Minibinder mutations against a Caballeronia protein

The target was the tetracyclin repressor-like C-terminal domain-containing protein from unclassified Caballeronia.

Target sequence: MLEVLKERMQAIEEALTGAVARSQSGRDRLRAIFRWYENWFNQPDFQGCVFIAALYEYQADPQVVSMAEAQRERLRELIRRTLLDIIHPSILDQLSRQLVFLLYGAIIFAQTGRKGAAAQDAWECASQLIDFALQGRM

Starting binder sequence: MYKESVESLKRAFEVLYKKATPEERERLKENYERGLKVMENYYKRFGDEYFTDDVLEFAVMILRAAV

The predicted pose of the binder on its target:
């Protein structure tokens, strides 16, 4: 189990880092992350997030809990960094947490067959949060 | 910190470029320019007072994704 989680963590990191690096601006970088999840949801073998599934079965195992936390924090940190040059530093931690909430919620909805709607709704909400942050409402 | 970070990114680029294949060199040039732009945009928006190692680390991450 832990070896599978480590391999997945590395694969996600590499894929998202590559997508972010190819993007031109902070909003486009964030969209690249959300689009990677959208494309993943639409893969024929999509069965949800292995970290969420592992927690469901192994929630008493501190190593599994620690790995799931590490993956969530890696995603949050990458999202935070994509916004460094457009969002004031004082609100980046809050905003990045909220954006991760959106992606995790989208994963759950995508497992029920509403993959396009889940991804679209998550990005629309993310876009509104970015707009609020730029307007000083956060 | 902005000027020092620009020099640091330049040095990282030069090291990677020397070791890179022709395909990697083209990606390195593109990612170097993107990393420079991030640091420039940050500096323009928030000034040098807020400029931290965190911004440089992100620019380096962008650069390293080319290889």
């Amino acid at each position: 189990m832990l070896e599978v989680l480590k391999e997945r963590m590395q694969a996600i990191e590499e894929a998202l880092t590559g997508a972010v690096a190819r993007s031109q601006s902070g909003r486009d970088r964030l969209r690249a992350i959300f689009r990677w999840y959208e494309n993943w949801f639409n893969q024929p073998d999509f069965q949800g997030c292995v970290f969420i599934a592992a927690l469901y079965e192994y929630q008493a195992d501190p190593q599994v809990v620690s790995m799931a936390e590490a993956q969530r924090e890696r995603l949050r940190e990458l999202i935070r960094r994509t916004l460094l040059d457009i969002i004031h530093p004082s609100i980046l931690d809050q905003l990045s947490r909220q954006l991760v909430f959106l992606l995790y919620g989208a994963i759950i909805f995508a497992q029920t067959g509403r993959k396009g709607a889940a991804a679209q709704d998550a990005w629309e909400c993310a876009s509104q949060l970015i707009d609020f942050a730029l307007q000083g409402r956060m | 910190m902005y000027k020092e970070s620009v020099e640091s990114l330049k040095r990282a680029f030069e090291v990677l470029y020397k070791k890179a294949t022709p395909e990697e060199r083209e990606r390195l040039k593109e990612n170097y320019e993107r990393g420079l732009k991030v640091m420039e945009n940050y500096y323009k928006r928030f000034g040098d007072e807020y400029f931290t190692d965190d911004v440089l680390e992100f620019a380096v991450m962008i650069l390293r994704a080319a290889v």

All structures and changes in binding described here were computational estimates, not measurements.

Trial 1. Judged against the starting baseline, a binder with histidine in place of Val38, serine in place of Glu57 and alanine in place of Phe58 had greatly diminished predicted binding. Phe58 had packed against target Val20, Arg29, Arg81, Thr82 and Leu84, Glu57 had formed a salt bridge with target Arg81, and Val38 had rested on target Asp85. The variant could not be placed reliably, plausibly because it gave up both an aromatic anchor and a charge pair.

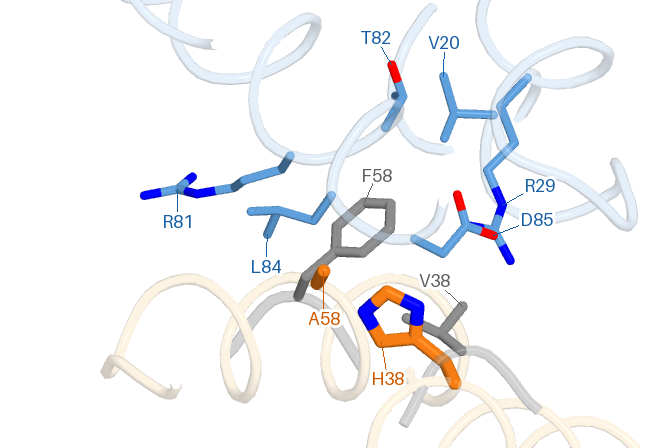
Alanine in place of Phe58 and histidine in place of Val38, with old side chains gray, new ones orange and target residues, including Val20, Arg81 and Asp85, blue. Here and below, any dashes link polar atoms that lie close in one sampled model; the description keeps to bonds found in a majority of the models.

Trial 2. Against the baseline, a binder with phenylalanine in place of Tyr50, isoleucine in place of Phe58 and serine in place of Ile62 lost heavily on predicted binding. Tyr50 had contacted target Pro89, and Ile62 target Ala21. No dependable complex emerged. Isoleucine is hydrophobic, but its short, branched side chain may not have covered the surface that the Phe58 ring did.

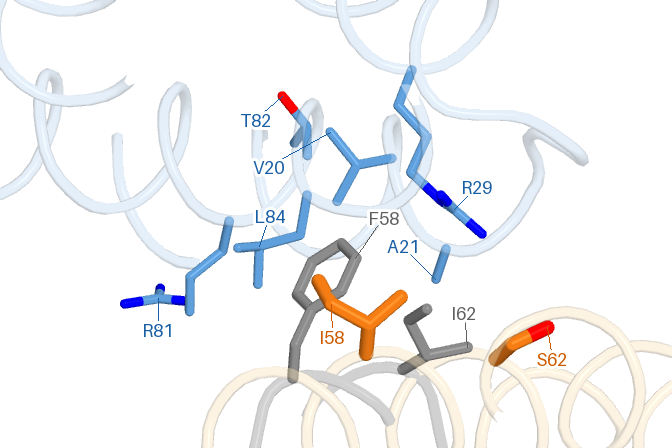
Isoleucine in place of Phe58 and serine in place of Ile62, with target Val20, Ala21, Arg29 and Leu84.

Trial 3. The variant with glutamine in place of Arg45, alanine in place of Phe58 and asparagine in place of Ala65 was expected to bind far less tightly than the baseline. Arg45 had hydrogen-bonded to the backbone of target Ile86, whereas Ala65 had only grazed target Thr17 and Ala21. The binding mode became uncertain, and the missing ring at binder position 58 was again a suspect.

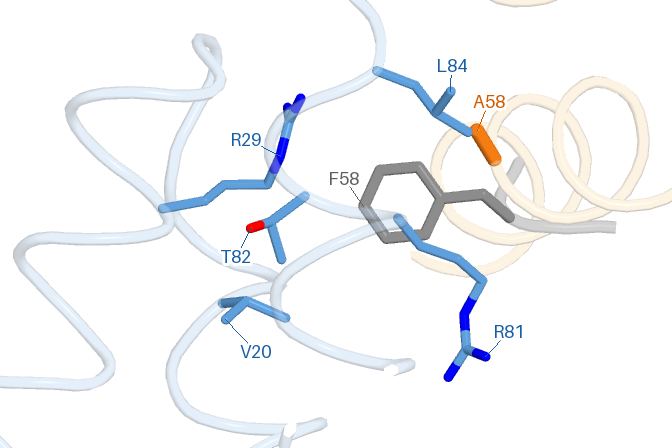
Alanine in place of Phe58, with target Val20, Arg29, Arg81, Thr82 and Leu84.

Trial 4. Alanine in place of Ser5, histidine in place of Tyr42 and glutamate in place of Asp54 were together flagged as a predicted affinity gain. Binder Glu54 kept the aspartate's salt bridges to target Arg80 and Arg81, added packing on those arginines and Leu84, and no longer sat close to the like charge of target Glu77. Its extra methylene may have improved both reach and charge placement. Binder His42 stayed on target Leu84 but lost the tyrosine's contact with target Asp85, as did binder Val38 and Asn41 their own contacts with that aspartate. Binder position 5 had no lasting target contact before or after. All three mutations entered the baseline.

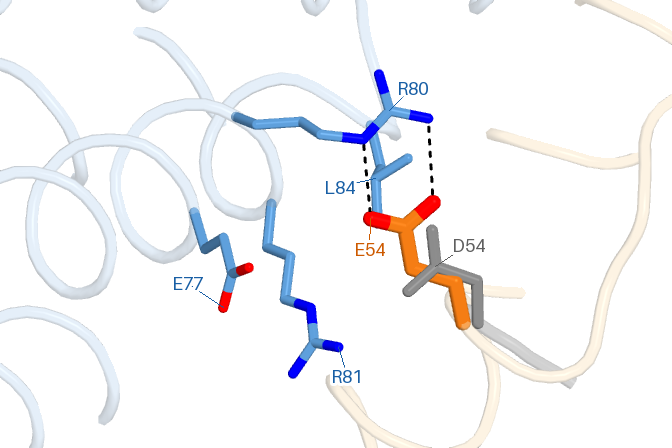
Glutamate in place of Asp54, with target Glu77, Arg80, Arg81 and Leu84.

Trial 5. The combination of lysine in place of Arg34, serine in place of Glu57 and leucine in place of Phe58 was predicted to weaken binding sharply. Leu58 kept target Arg81 and Leu84 but lost Val20, Arg29 and Thr82, and neutral Ser57 could not sustain the salt bridge to target Arg81. Lys34 retained the backbone hydrogen bond to target Ala21 without the arginine's packing. Binder Met61 gained target Arg81, while binder Ile62 left target Ala21. Thinner packing and the lost charge pair probably both mattered.

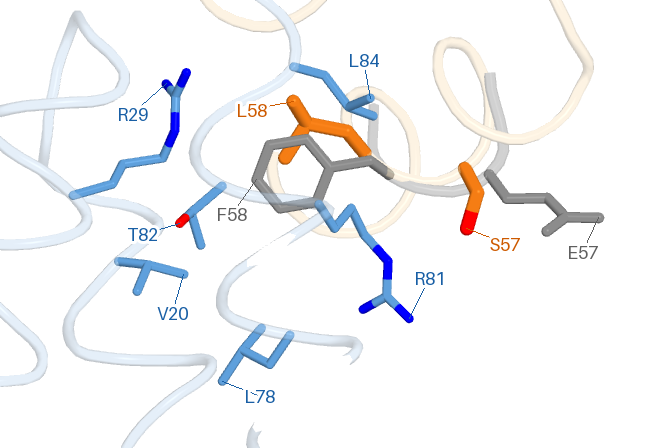
Leucine in place of Phe58 and serine in place of Glu57, with target Val20, Arg81, Thr82 and Leu84.

Trial 6. In the predictions, the variant with lysine in place of Arg34, leucine in place of Val38 and leucine in place of Ala65 seemed to bind much less strongly than the baseline. Arg34 had engaged target Ala21, Arg22 and Gln24, while Val38 and Ala65 had only brushed the target. The variant had no trustworthy placement, and the old contacts did not explain so large a loss.

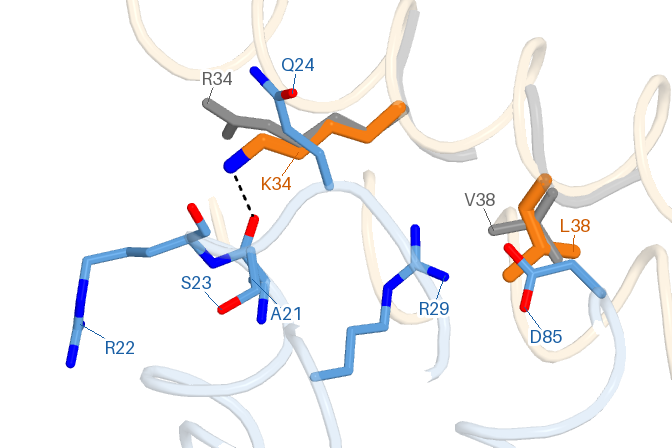
Lysine in place of Arg34 and leucine in place of Val38, with target Ala21, Arg22, Gln24 and Asp85.

Trial 7. Judged against the baseline, valine in place of His42, tyrosine in place of Ile62 and tryptophan in place of Ala65 conferred diminished predicted binding. Tyr62 added hydrogen bonds to target Arg29 and the Ser23 backbone, and Trp65 spread over target Glu14, Thr17, Gly18 and Ala21. Val42 shifted from target Leu84 to Asp85, which also gained other binder contacts. However, binder Glu54 stopped packing on target Arg80, and binder Phe58 on target Thr82. The additions may have come at the expense of a better central fit.

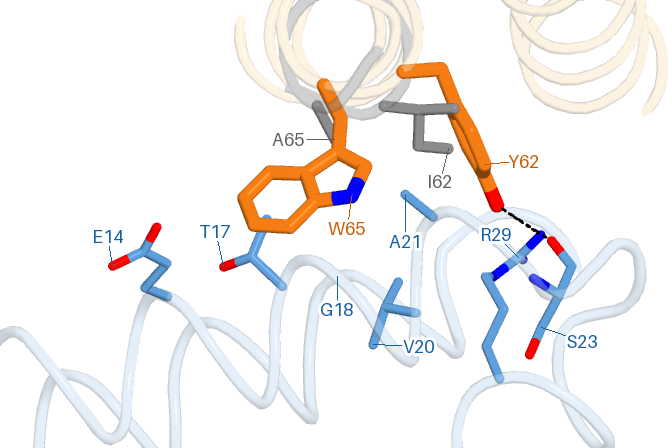
Tryptophan in place of Ala65 and tyrosine in place of Ile62, with target Glu14, Thr17, Ala21, Ser23 and Arg29.

Trial 8. Against the baseline, a binder with lysine in place of Arg34, leucine in place of Arg45 and tryptophan in place of Phe46 won on predicted binding. Phe46 had covered the target loop from Ile86 to Pro89, and the larger indole extended that coverage to target Leu84 and Asp85. Lys34 gave up the arginine's packing but hydrogen-bonded to the backbone of target Arg22 as well as Ala21. Leu45 made little contact, losing a backbone hydrogen bond to target Asp85. Broader aromatic packing was a plausible source of the gain, although it was not tested separately. All three mutations were carried forward.

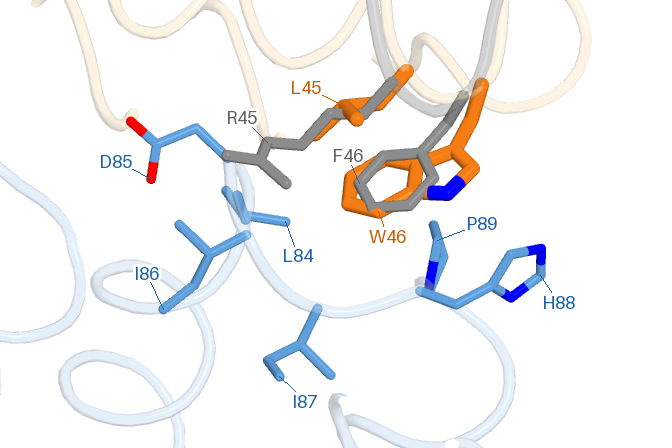
Tryptophan in place of Phe46 and leucine in place of Arg45, with target Leu84 through Pro89.

Trial 9. The variant with methionine in place of Glu30, leucine in place of Phe58 and tyrosine in place of Ile62 was expected to bind less tightly than the new baseline. Leu58 lost target Val20 and Thr82, and Met30 made no lasting contact where glutamate had skimmed target Gln24. Binder Glu54 lost its salt bridge to target Arg81, and binder Lys34 its hydrogen bond to target Arg22. Tyr62 again hydrogen-bonded to target Ser23 and Arg29, apparently without making up the difference.

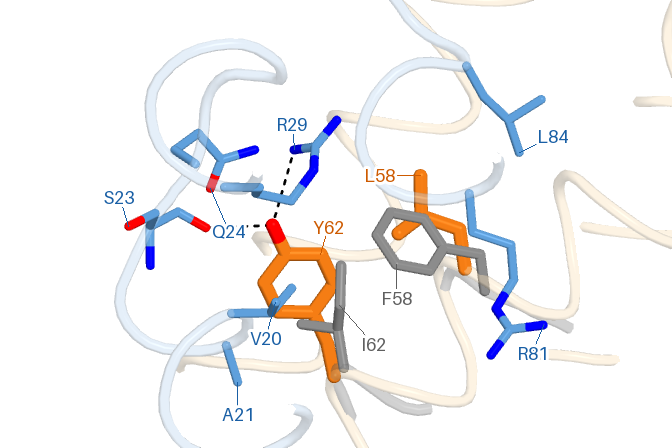
Leucine in place of Phe58 and tyrosine in place of Ile62, with target Val20, Ser23, Arg29 and Arg81.

Trial 10. Alanine in place of Val38, aspartate in place of Glu54 and valine in place of Glu57 were together flagged as a large predicted affinity loss. Asp54 kept the salt bridges to target Arg80 and Arg81 but none of the glutamate's packing, and Val57 forfeited the charge pair with target Arg81. Ala38 scarcely reached target Asp85, on which Val38 had packed in this baseline. Binder Trp46 also lost target Leu84, Asp85 and Ile86, suggesting that the shorter side chains disturbed the fit beyond their own sites.

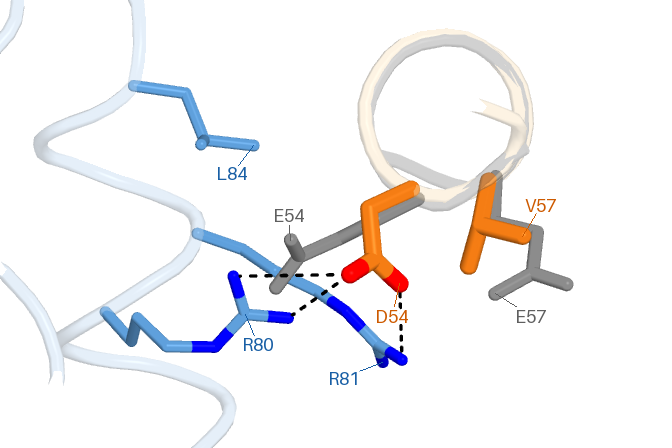
Aspartate in place of Glu54 and valine in place of Glu57, with target Arg80, Arg81 and Leu84.

Trial 11. The combination of leucine in place of Glu54, tyrosine in place of Val55 and tyrosine in place of Phe58 was predicted to weaken binding severely. No reliable arrangement was found. Leucine could not replace the salt bridges to target Arg80 and Arg81, and the Tyr58 hydroxyl may have fitted poorly among the phenylalanine's former partners. Binder Val55 had made only glancing contact with target Leu84.

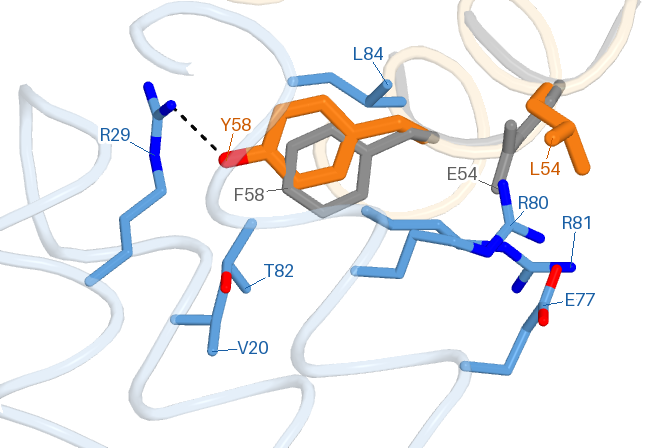
Tyrosine in place of Phe58 and leucine in place of Glu54, with target Val20, Arg80, Arg81 and Leu84.

Trial 12. As modelled, the variant with methionine in place of Glu30, glutamine in place of Glu54 and glutamine in place of Ala65 seemed to bind far less strongly than the baseline. Its position on the target was unresolved. Binder Glu30 and Ala65 had been peripheral, so suspicion fell on Gln54, which preserved glutamate's length but offered target Arg80 and Arg81 no negative charge.

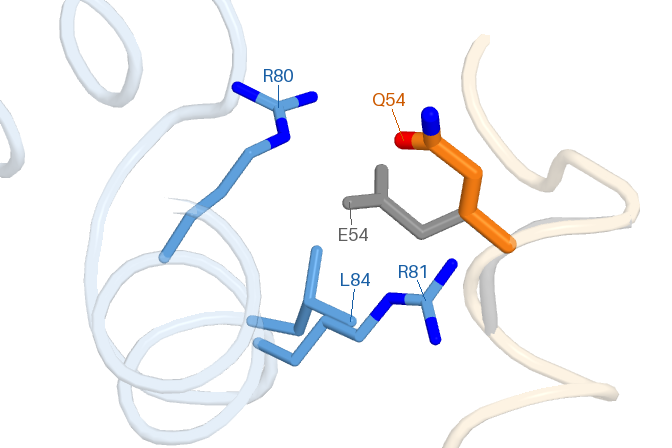
Glutamine in place of Glu54, overlaid on the baseline pose, with target Arg80, Arg81 and Leu84.

Trial 13. Judged against the baseline, leucine in place of Val38, phenylalanine in place of Trp46 and leucine in place of Phe58 conferred greatly diminished predicted binding. Val38 had rested on target Asp85, and Trp46 and Phe58 had provided the binder's broadest packing, both reaching target Leu84. Shrinking both aromatic side chains may explain why no convincing complex was obtained.

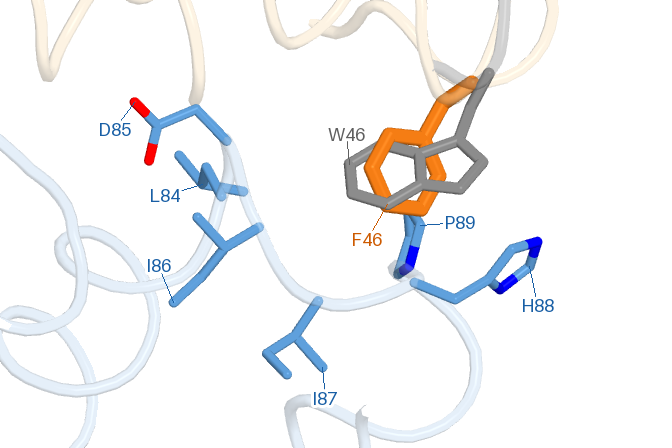
Phenylalanine in place of Trp46, overlaid on the baseline pose, with target Leu84 through Pro89.

Trial 14. Against the baseline, a binder with lysine in place of Val38, phenylalanine in place of Trp46 and aspartate in place of Phe58 lost by a wide margin on predicted binding. In principle, Lys38 could have paired with target Asp85, and Asp58 with target Arg29 or Arg81, but the variant found no well-defined site. Potential charge pairs were apparently a poor substitute for nonpolar packing.

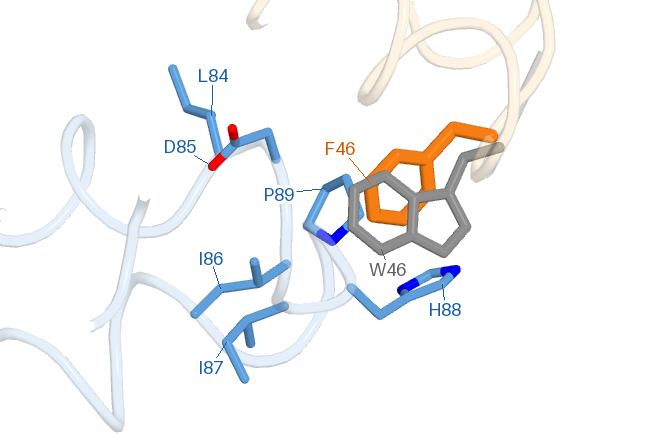
Phenylalanine in place of Trp46, superimposed on the baseline pose, with target Leu84 through Pro89.

Trial 15. The variant with aspartate in place of Asn31, serine in place of Asn41 and leucine in place of Phe58 was expected to bind much less tightly than the baseline. Asn31 had only lightly touched target Ala21, and Asn41 target Asp85. The new complex was too uncertain to interpret. Loss of the ring was the likeliest cause, though the added charge could have contributed.

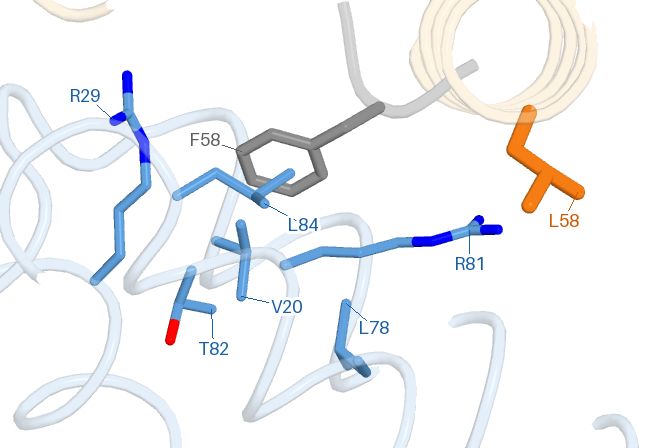
Leucine in place of Phe58, with target Val20, Arg29, Leu78, Arg81 and Leu84.

Trial 16. Leucine in place of Val38, alanine in place of His42 and aspartate in place of Glu54 were together flagged as a large predicted affinity loss. Leu38 still packed on target Asp85, but Ala42 hardly reached target Leu84, and Asp54 again kept its salt bridges without packing. Binder Trp46 gained a backbone hydrogen bond to target Ile87 while losing Asp85 and Ile86. Binder Leu45 picked up target Ile86, and binder Met61 lost target Val20. Poorer coverage around target Leu84 may have outweighed the new contacts.

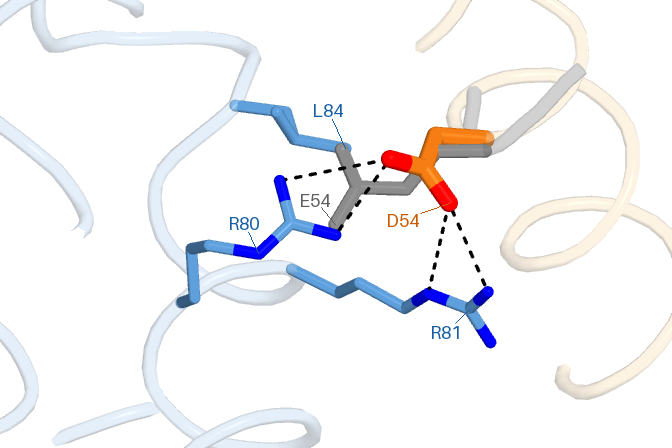
Aspartate in place of Glu54, with target Arg80, Arg81 and Leu84.

The best predicted design came from trial 8 and differed from the starting binder by Ala5, Lys34, His42, Leu45, Trp46 and Glu54.

Final sequence: MYKEAVESLKRAFEVLYKKATPEERERLKENYEKGLKVMENHYKLWGDEYFTDEVLEFAVMILRAAV

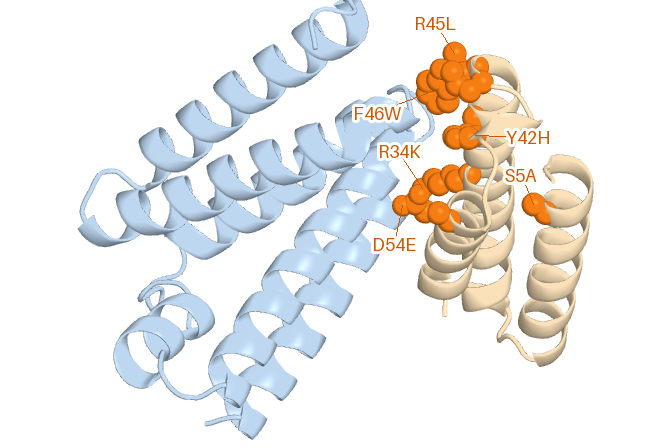
The final complex, with the target pale blue, the binder pale orange and side chains that differ from the start shown as orange spheres.

Because mutations always came in groups, preferences at individual positions remained inferences. On the binder's third helix, the predictions favored phenylalanine at 58, seated among target Val20, Arg29, Arg81, Thr82 and Leu84. They also favored glutamate at 54, with the charge and length to both pair with and pack on target Arg80 and Arg81, and glutamate at 57, facing target Arg81. Binder Met61 and Ile62 added nonpolar contact around target Thr17, Val20, Ala21 and Leu78. On the second helix, the favored set was tryptophan at 46 across target Leu84 to Pro89, histidine at 42 on target Leu84, valine at 38 on target Asp85, and a hydrogen-bond donor at 34 for the backbone of target Ala21 and Arg22. The predictions argued against replacing binder Phe58, even with leucine or tyrosine, neutralizing either glutamate, shortening Glu54, or trading central packing for extra contacts at the edge.